# A helical minibinder against a Lactococcus nuclear transport factor 2 family protein

The target was a nuclear transport factor 2 family protein from Lactococcus, or possibly one domain of it: MEDAKKIIILYKDLNDWMVSKQTARLGRLFTEEAYLKHMTGYIQPITEWLEQIDSGEIKYFESTEENVKVLEINNHSAKLLGKNQVKAQVWGSMWSGGLQQIYHFVKINDVWRITGSEASSY

The starting binder was a 65-residue miniprotein: SDNLSKEEKEKIKAILRMIMAKILEMMEELDEMKDEIGEEVKKKLKKILFRILVHSFIMVMKLSQ

Predicted starting complex, target first:
């Protein structure tokens, strides 16, 4: 399977598992020191994010893909742009809207993993 | 409220963005105080700050519609 297709499948799995709260599966997609930069500007460690999904402090109710594009890819790294319509509750505050994310990937031992992301609204 | 003028909305958004920037600074300062306060206290304070940050952001988004 081409690396670009693998990255796109990984993005789709990521969003599905966020909604289904598959935190063990989510955790295996990321490097240990991965970060998520939220739309608020908060840069959250991946372990904290996973804990908050498990606790229900962060809940993703729906995530519908509108567009996904591989921006850059080579033998060892990749960058992907994803746009999904999301319905979520974060720390008791409901949000619904377009979530645009840039995901950064590295290839380690022939396996793609996420090193971080930056979110914005669209 | 939904009856705010465009100028009133812009002023409120500016204040909210200033609050958000300050909260982000406070969260960073809190991380730097690792040895000065207990991890449980730090975790609780970060949760409070994060909640305020998210609420402020959502208010900015609603006022931008």
């Amino acid at each position: 399977m081409e690396d670009a297709k693998k990255i796109i499948i990984l993005y789709k799995d990521l969003n599905d598992w966020m909604v289904s709260k598959q935190t063990a599966r989510l955790g295996r997609l990321f490097t240990e020191e991965a970060y998520l930069k939220h739309m608020t500007g908060y840069i959250q460690p991946i372990t904290e994010w996973l804990e908050q999904i498990d606790s229900g402090e962060i809940k993703y109710f729906e995530s519908t893909e509108e567009n996904v594009k591989v921006l850059e890819i080579n033998n060892h790294s990749a960058k992907l742009l994803g746009k999904n319509q999301v319905k979520a509750q974060v720390w008791g505050s409901m949000w619904s809207g377009g979530l645009q994310q840039i995901y950064h990937f590295v290839k380690i031992n022939d396996v793609w993993r996420i090193t971080g992301s930056e979110a914005s609204s669209y | 409220s939904d009856n705010l003028s465009k100028e009133e909305k812009e002023k409120i958004k500016a204040i909210l963005r200033m609050i958000m920037a300050k909260i982000l600074e406070m969260m960073e300062e809190l991380d730097e105080m690792k040895d000065e306060i207990g991890e449980e206290v730090k975790k609780k304070l970060k949760k409070i700050l994060f909640r305020i940050l998210v609420h402020s952001f959502i208010m900015v988004m609603k006022l931008s519609q």

The site on the target took in the stretch from Met39 to Tyr42, the strand and loop residues from Val90 to Trp95, and the nearby Glu48, Gln52, Glu57 and Ser121. From the binder's first helix, Met20, Leu24 and Met27 lay along target residues 40 to 42. The second helix supplied the rest of the interface, from Lys46 and Lys47 beside the target's glutamates to Ile58 against its Ser93 and Trp95.

Every structure and binding outcome here was computed, and none was measured. Each mutant carried one edit and was compared with the current lead, the best design up to that point.

## The face against target Trp91

Changing binder arginine 51 to tryptophan was predicted to be neutral. The arginine had rested against target Trp91, and the new indole did the same. Both side chains offer a broad, flat surface to an aromatic ring, which may explain the even trade. The starting design remained the current lead.

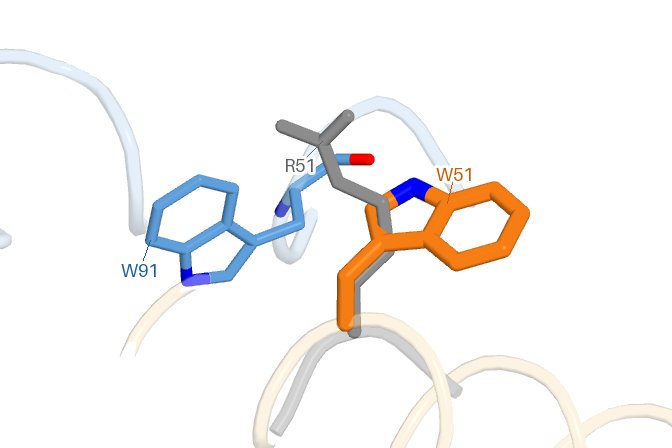
Binder arginine 51 to tryptophan beside target Trp91, with the old side chain gray, the new one orange and target residues blue. The close-ups each come from a single predicted structure, whose polar contacts are dashed; only those that persist from model to model count as bonds in the text.

Lysine 47 to tyrosine, one turn earlier in the binder's second helix, was predicted to strengthen binding. The lysine had formed a salt bridge with target Glu57 while leaning on target Trp91. Tyrosine gave up the bridge and kept the tryptophan contact. An exposed salt bridge is often worth little because water competes for both charges, and a rigid ring probably made the better partner for the indole. This mutant became the current lead.

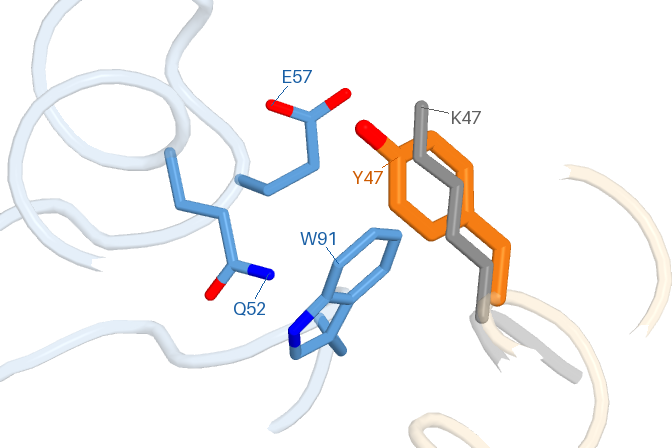
Binder lysine 47 to tyrosine, with target Gln52, Glu57 and Trp91.

Taking that new tyrosine 47 to isoleucine was predicted to be deleterious. Isoleucine still reached target Trp91, so the contacts alone did not explain the loss. The result suggested that tyrosine offered more than hydrophobicity, perhaps through its flat ring or longer reach. Tyr47 stayed.

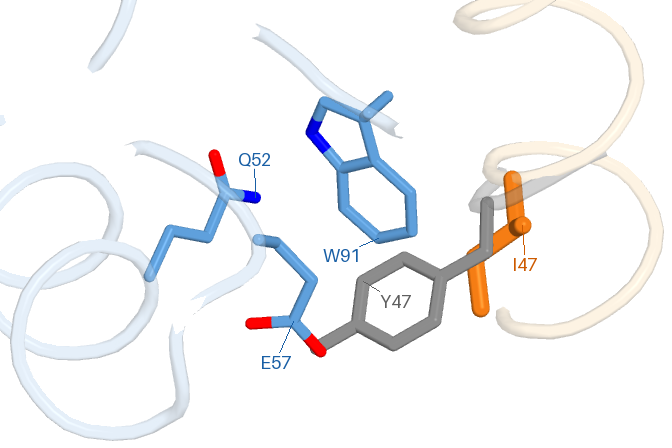
Binder tyrosine 47 to isoleucine, shown with target Gln52, Glu57 and Trp91.

Binder arginine 51 to lysine was predicted to leave binding about the same. Lysine lay against target Trp91, as arginine and tryptophan had. Evidently neither a flat group nor a charge was required, and a sizeable side chain alongside the indole seemed sufficient. The current lead kept its arginine.

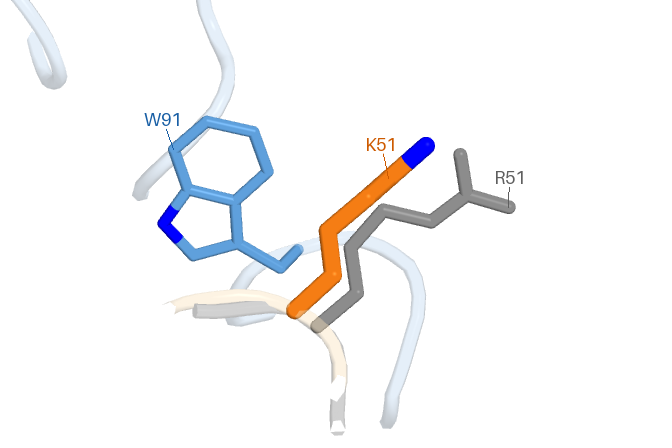
Binder arginine 51 to lysine next to target Trp91.

## Along the second helix, facing target Thr40, Glu48 and Ser93

The edit of binder leucine 53 to tyrosine was predicted to weaken binding severely. Leucine had sat against target Thr40, whereas the mutant could not be placed on the target reliably, leaving no new contacts to interpret. One possibility was that the space beside the threonine could not hold a longer side chain. The edit was dropped.

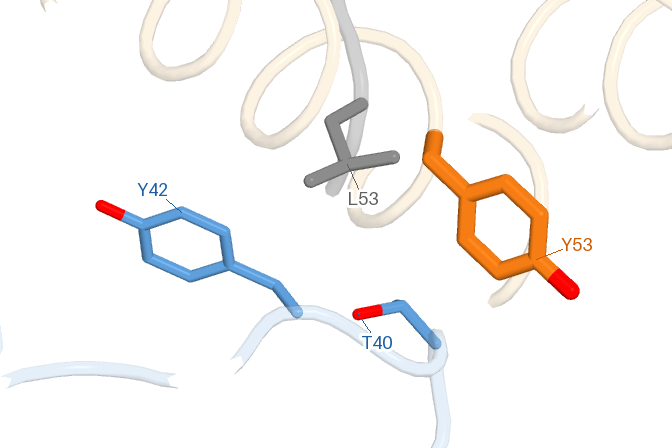
Binder leucine 53 to tyrosine, with target Thr40 and Tyr42.

Replacing binder lysine 46 with tyrosine was predicted to be deleterious. In the current lead, the lysine lay against target Tyr42, hydrogen-bonded to it and formed a salt bridge with target Glu48. Tyrosine kept the Tyr42 interactions and made a hydrogen bond to Glu48, but could not pair with its charge. That charge pair seemed to matter more than the one surrendered at binder position 47, and Lys46 was retained.

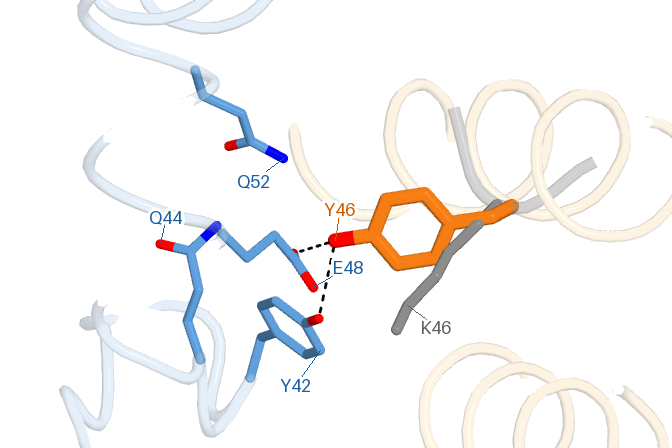
Binder lysine 46 to tyrosine among target Tyr42, Gln44, Glu48 and Gln52.

Farther along the helix, binder isoleucine 58 to serine was predicted to be neutral. Isoleucine had been in firm contact with target Ser93, which the small, polar serine only grazed. Losing that much hydrocarbon at no clear cost suggested that this contact contributed little. The current lead was unchanged.

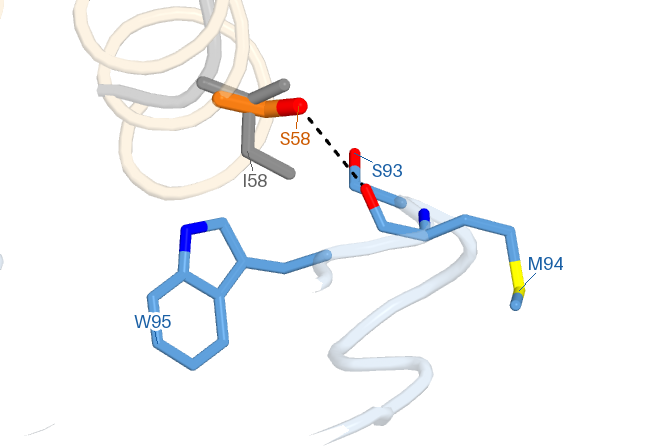
Binder isoleucine 58 to serine near target Ser93, Met94 and Trp95.

For binder histidine 55 to tyrosine, the prediction was little change in binding. Both rings made only glancing contact with target Ser93, so the larger one found no substantial surface to cover. The neighboring binder Val54 picked up a contact with target Trp91, without evident benefit. The edit was not carried forward.

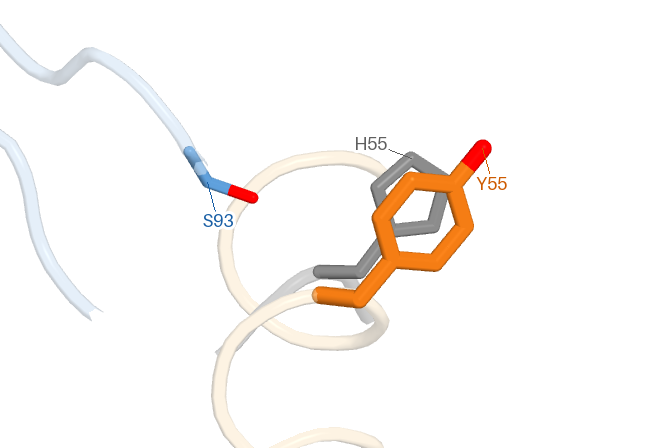
Binder histidine 55 to tyrosine beside target Ser93.

Binder lysine 46 to leucine was predicted to weaken binding. The hydrogen bond and packing with target Tyr42 disappeared, and the salt bridge to target Glu48 gave way to a faint touch. Binder Val54 again gained target Trp91, which did not compensate. Leucine and tyrosine both lacked the positive charge, strengthening the inference that the glutamate favored a cationic partner. Lysine stayed in place.

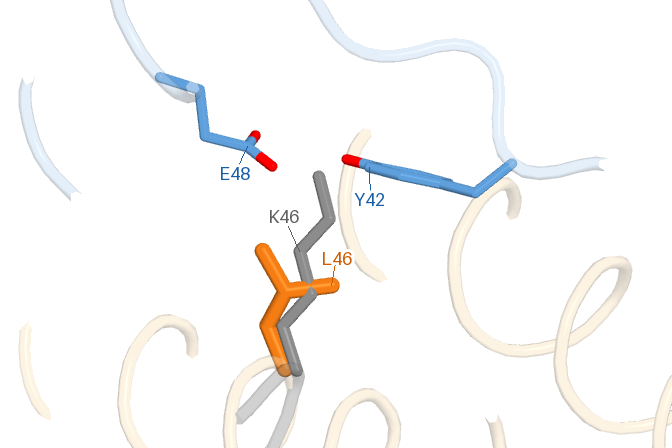
Binder lysine 46 to leucine, with target Tyr42 and Glu48.

The mutant carrying binder histidine 55 to lysine was predicted to bind more strongly. Lysine merely brushed target Ser93, just as histidine had, so direct contacts did not account for the gain. Lysine favors helices more than histidine or tyrosine does, and its charge might have suited the target's acidic residues at long range, but both ideas were conjecture. The current lead now carried Tyr47 and Lys55.

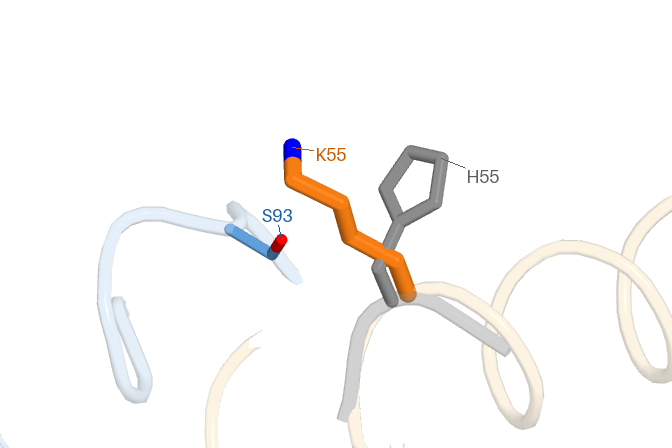
Binder histidine 55 to lysine next to target Ser93.

## Both helices over target Thr40, Gly41 and Tyr42

In the binder's first helix, leucine 24 to proline was predicted to be strongly deleterious. Leucine had covered target Gly41 and Tyr42, and with proline no dependable model of the complex emerged. Proline lacks leucine's reach and also has no amide hydrogen for the helical backbone, so this mutant alone could not separate lost packing from a damaged helix. It was set aside.

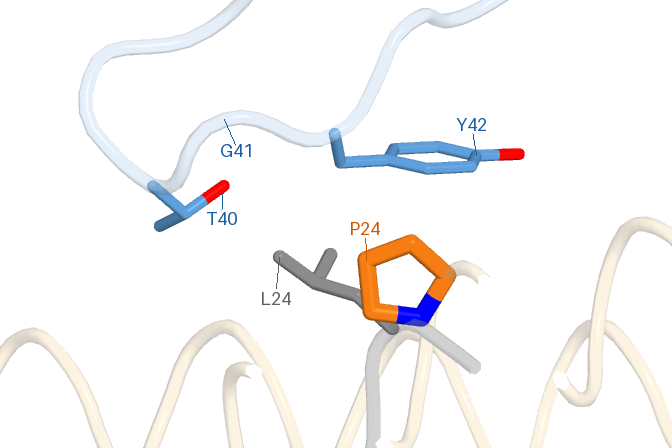
Binder leucine 24 to proline, with target Thr40, Gly41 and Tyr42.

Binder methionine 20 to tyrosine was predicted to weaken binding. The methionine had fitted against target Thr40, but the ring scarcely reached it, and a new contact between binder Met61 and target Trp95 did not make up the difference. A flexible chain could probably settle around the threonine more easily than a rigid ring. Met20 was kept.

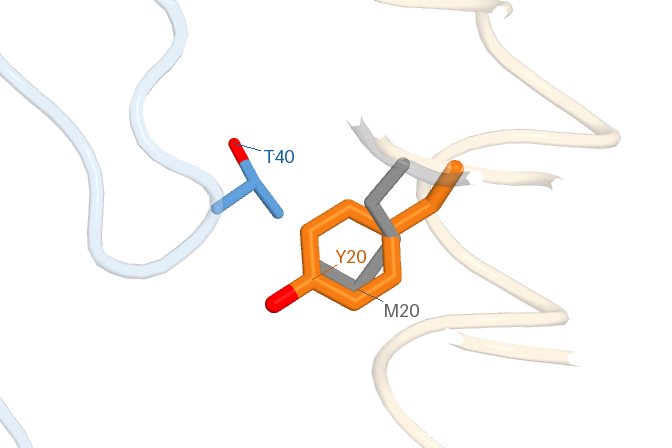
Binder methionine 20 to tyrosine beside target Thr40.

On the second helix, binder leucine 53 to phenylalanine was predicted to be highly deleterious. Leucine's contact with target Thr40 gave way to a complex too uncertain to read. Since phenylalanine fared much as tyrosine had, the hydroxyl was unlikely to have been the main problem, and size or shape was the better suspect. The current lead stood.

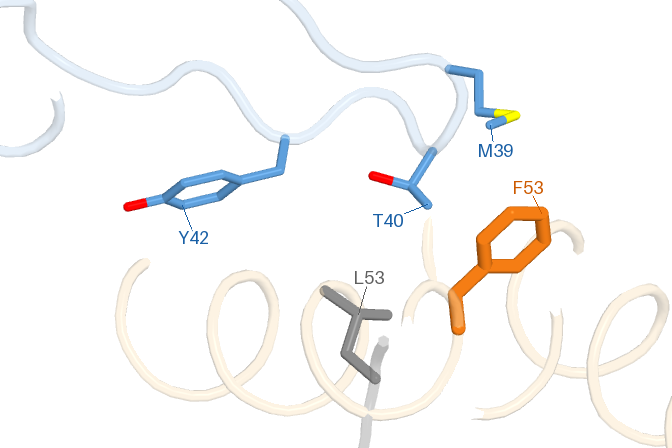
Binder leucine 53 to phenylalanine, with target Met39, Thr40 and Tyr42.

A large loss of binding was also predicted for binder leucine 53 to lysine. Again there was no trustworthy arrangement to compare with leucine's fit on target Thr40. Lysine is slender and flexible, but it would bring a charge into a place that had held hydrocarbon. All three replacements were longer than leucine, which suggested a snug space suited to a compact aliphatic group. Leu53 remained.

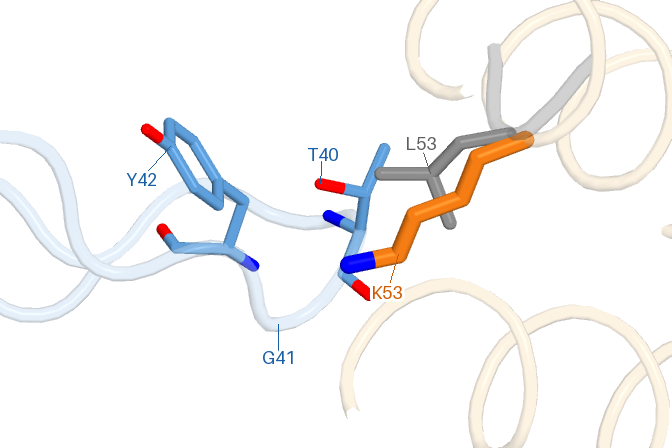
Binder leucine 53 to lysine, laid onto the earlier design's pose, with target Thr40, Gly41 and Tyr42.

Binder leucine 24 to glutamine was predicted to weaken binding greatly. Where leucine had lain across target Gly41 and Tyr42, the mutant's position on the target could not be established. Glutamine is comfortable in helices and close to leucine in size, so backbone disruption was a poor general explanation for this position. More likely, a polar amide could not replace the hydrophobic cover, and leucine was retained.

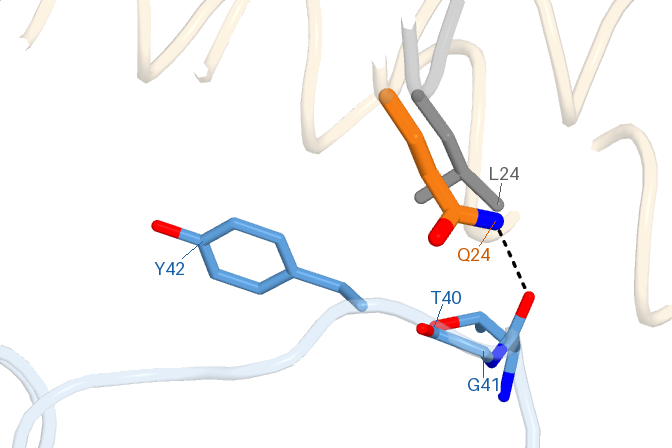
Binder leucine 24 to glutamine near target Thr40, Gly41 and Tyr42.

## Between target Gly41, Tyr42 and Trp91

Changing phenylalanine 50 to isoleucine in the binder's second helix was predicted to be neutral. Like the ring it replaced, isoleucine spanned target Tyr42 and Trp91. Around it, binder Lys46 gained packing against target Tyr42, while binder Tyr47 lost target Trp91 and binder Val54 lost target Val90. The gap between the target's aromatic residues apparently did not need a ring to fill it. With no clear gain, the current lead kept Phe50.

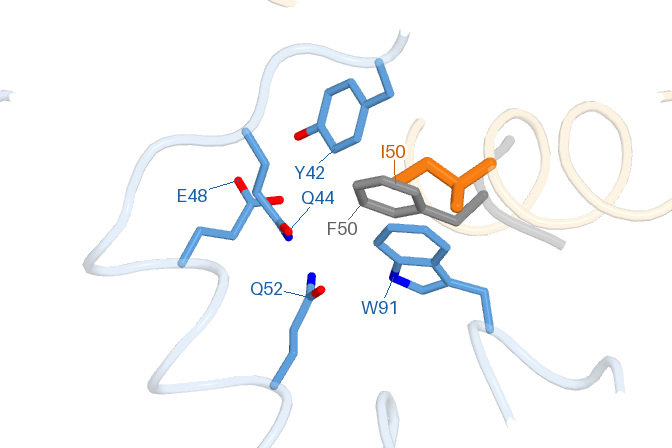
Binder phenylalanine 50 to isoleucine among target Tyr42, Gln44, Glu48, Gln52 and Trp91.

Leucine 24 to histidine, in the binder's first helix, was predicted to be strongly deleterious. The leucine's contacts with target Gly41 and Tyr42 had no readable counterpart, because the modelled complex was unreliable. Imidazole can stack with tyrosine, but it is polar and flat, and it was presumably a poor match for the space leucine filled. The edit was discarded.

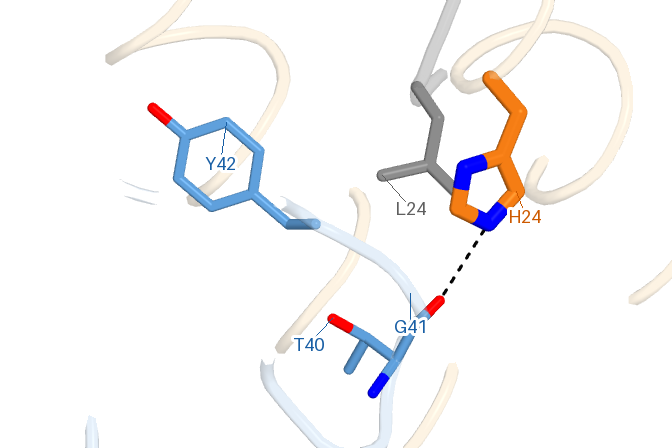
Binder leucine 24 to histidine, with target Thr40, Gly41 and Tyr42.

Trimming binder leucine 24 to alanine was predicted to weaken binding sharply. This mutant could be placed, and its methyl group only skimmed target Gly41 and Tyr42. Binder Met20 also lost target Thr40, and binder Asp31 came close to the similarly charged target Glu48. Alanine is nonpolar and an excellent helix former, so missing bulk was the likely cause. Glycine leaves a strand's backbone exposed, and all four replacements were consistent with a need for a full-sized hydrophobic side chain over it. Leu24 stayed.

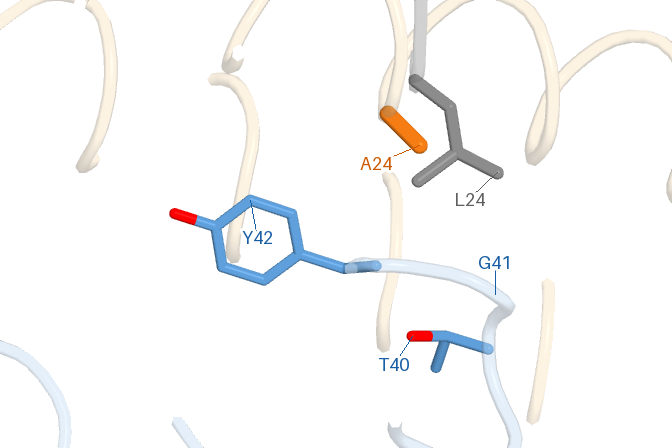
Binder leucine 24 to alanine beside target Thr40, Gly41 and Tyr42.

Binder phenylalanine 50 to leucine was predicted to be beneficial. Leucine bridged target Tyr42 and Trp91, as phenylalanine and isoleucine had. Meanwhile, binder Tyr47 traded target Trp91 for contact with target Glu57, and binder Val54 exchanged target Val90 for target Ser93. The isoleucine mutant had lost the same contacts without these replacements. Leucine's different branching may have let the helix seat better, and it also favors helices more than either alternative. This mutant became the current lead.

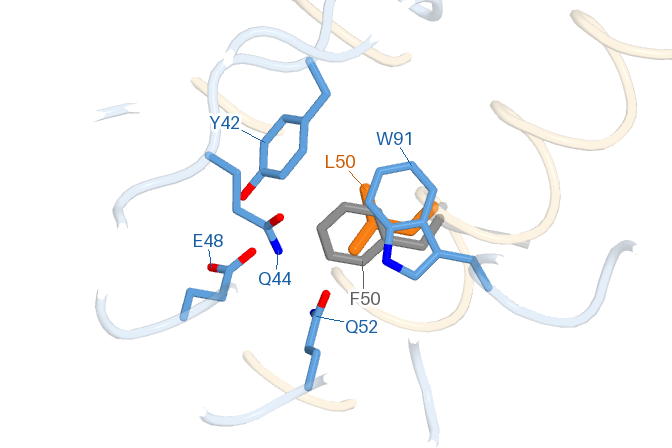
Binder phenylalanine 50 to leucine among target Tyr42, Gln44, Glu48, Gln52 and Trp91.

## The interface as a whole

The best design combined lysine 47 to tyrosine, histidine 55 to lysine and phenylalanine 50 to leucine. It was predicted to bind far more strongly than the starting design, and its interface was modelled with confidence.

Its sequence was: SDNLSKEEKEKIKAILRMIMAKILEMMEELDEMKDEIGEEVKKKLKYILLRILVKSFIMVMKLSQ

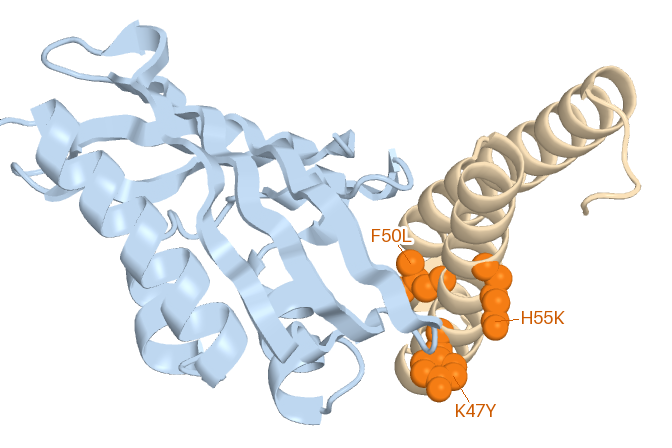
The whole final complex, with the target pale blue, the binder pale orange and the side chains that differ from the start as orange spheres.

The predictions favored, above all, closely fitted hydrophobic side chains over the target's Thr40, Gly41 and Tyr42. Binder Leu24 and Leu53 were the most sensitive positions tested. At 24, the things to avoid were proline, polar groups and too little bulk, and at 53 they were aromatic rings and lysine. Binder position 20 did better with methionine than with tyrosine. Binder Met27 on target Tyr42 and binder Phe57 on target Met39 and Thr40 completed this patch, although neither was varied.

Between the target's Tyr42 and Trp91, binder position 50 accepted each hydrophobic residue tried and did best with leucine. Beside it, the predictions favored keeping binder Lys46 paired with target Glu48, yet preferred tyrosine at binder position 47 to either isoleucine or the salt-bridging lysine. Binder positions 51 and 58 tolerated the changes tried, and 55 favored lysine over the two rings for reasons the contacts left open. In these models, the target wanted well-fitted leucines at the center of the interface, a tyrosine near its Trp91 and Glu57, and a positive charge at its Glu48.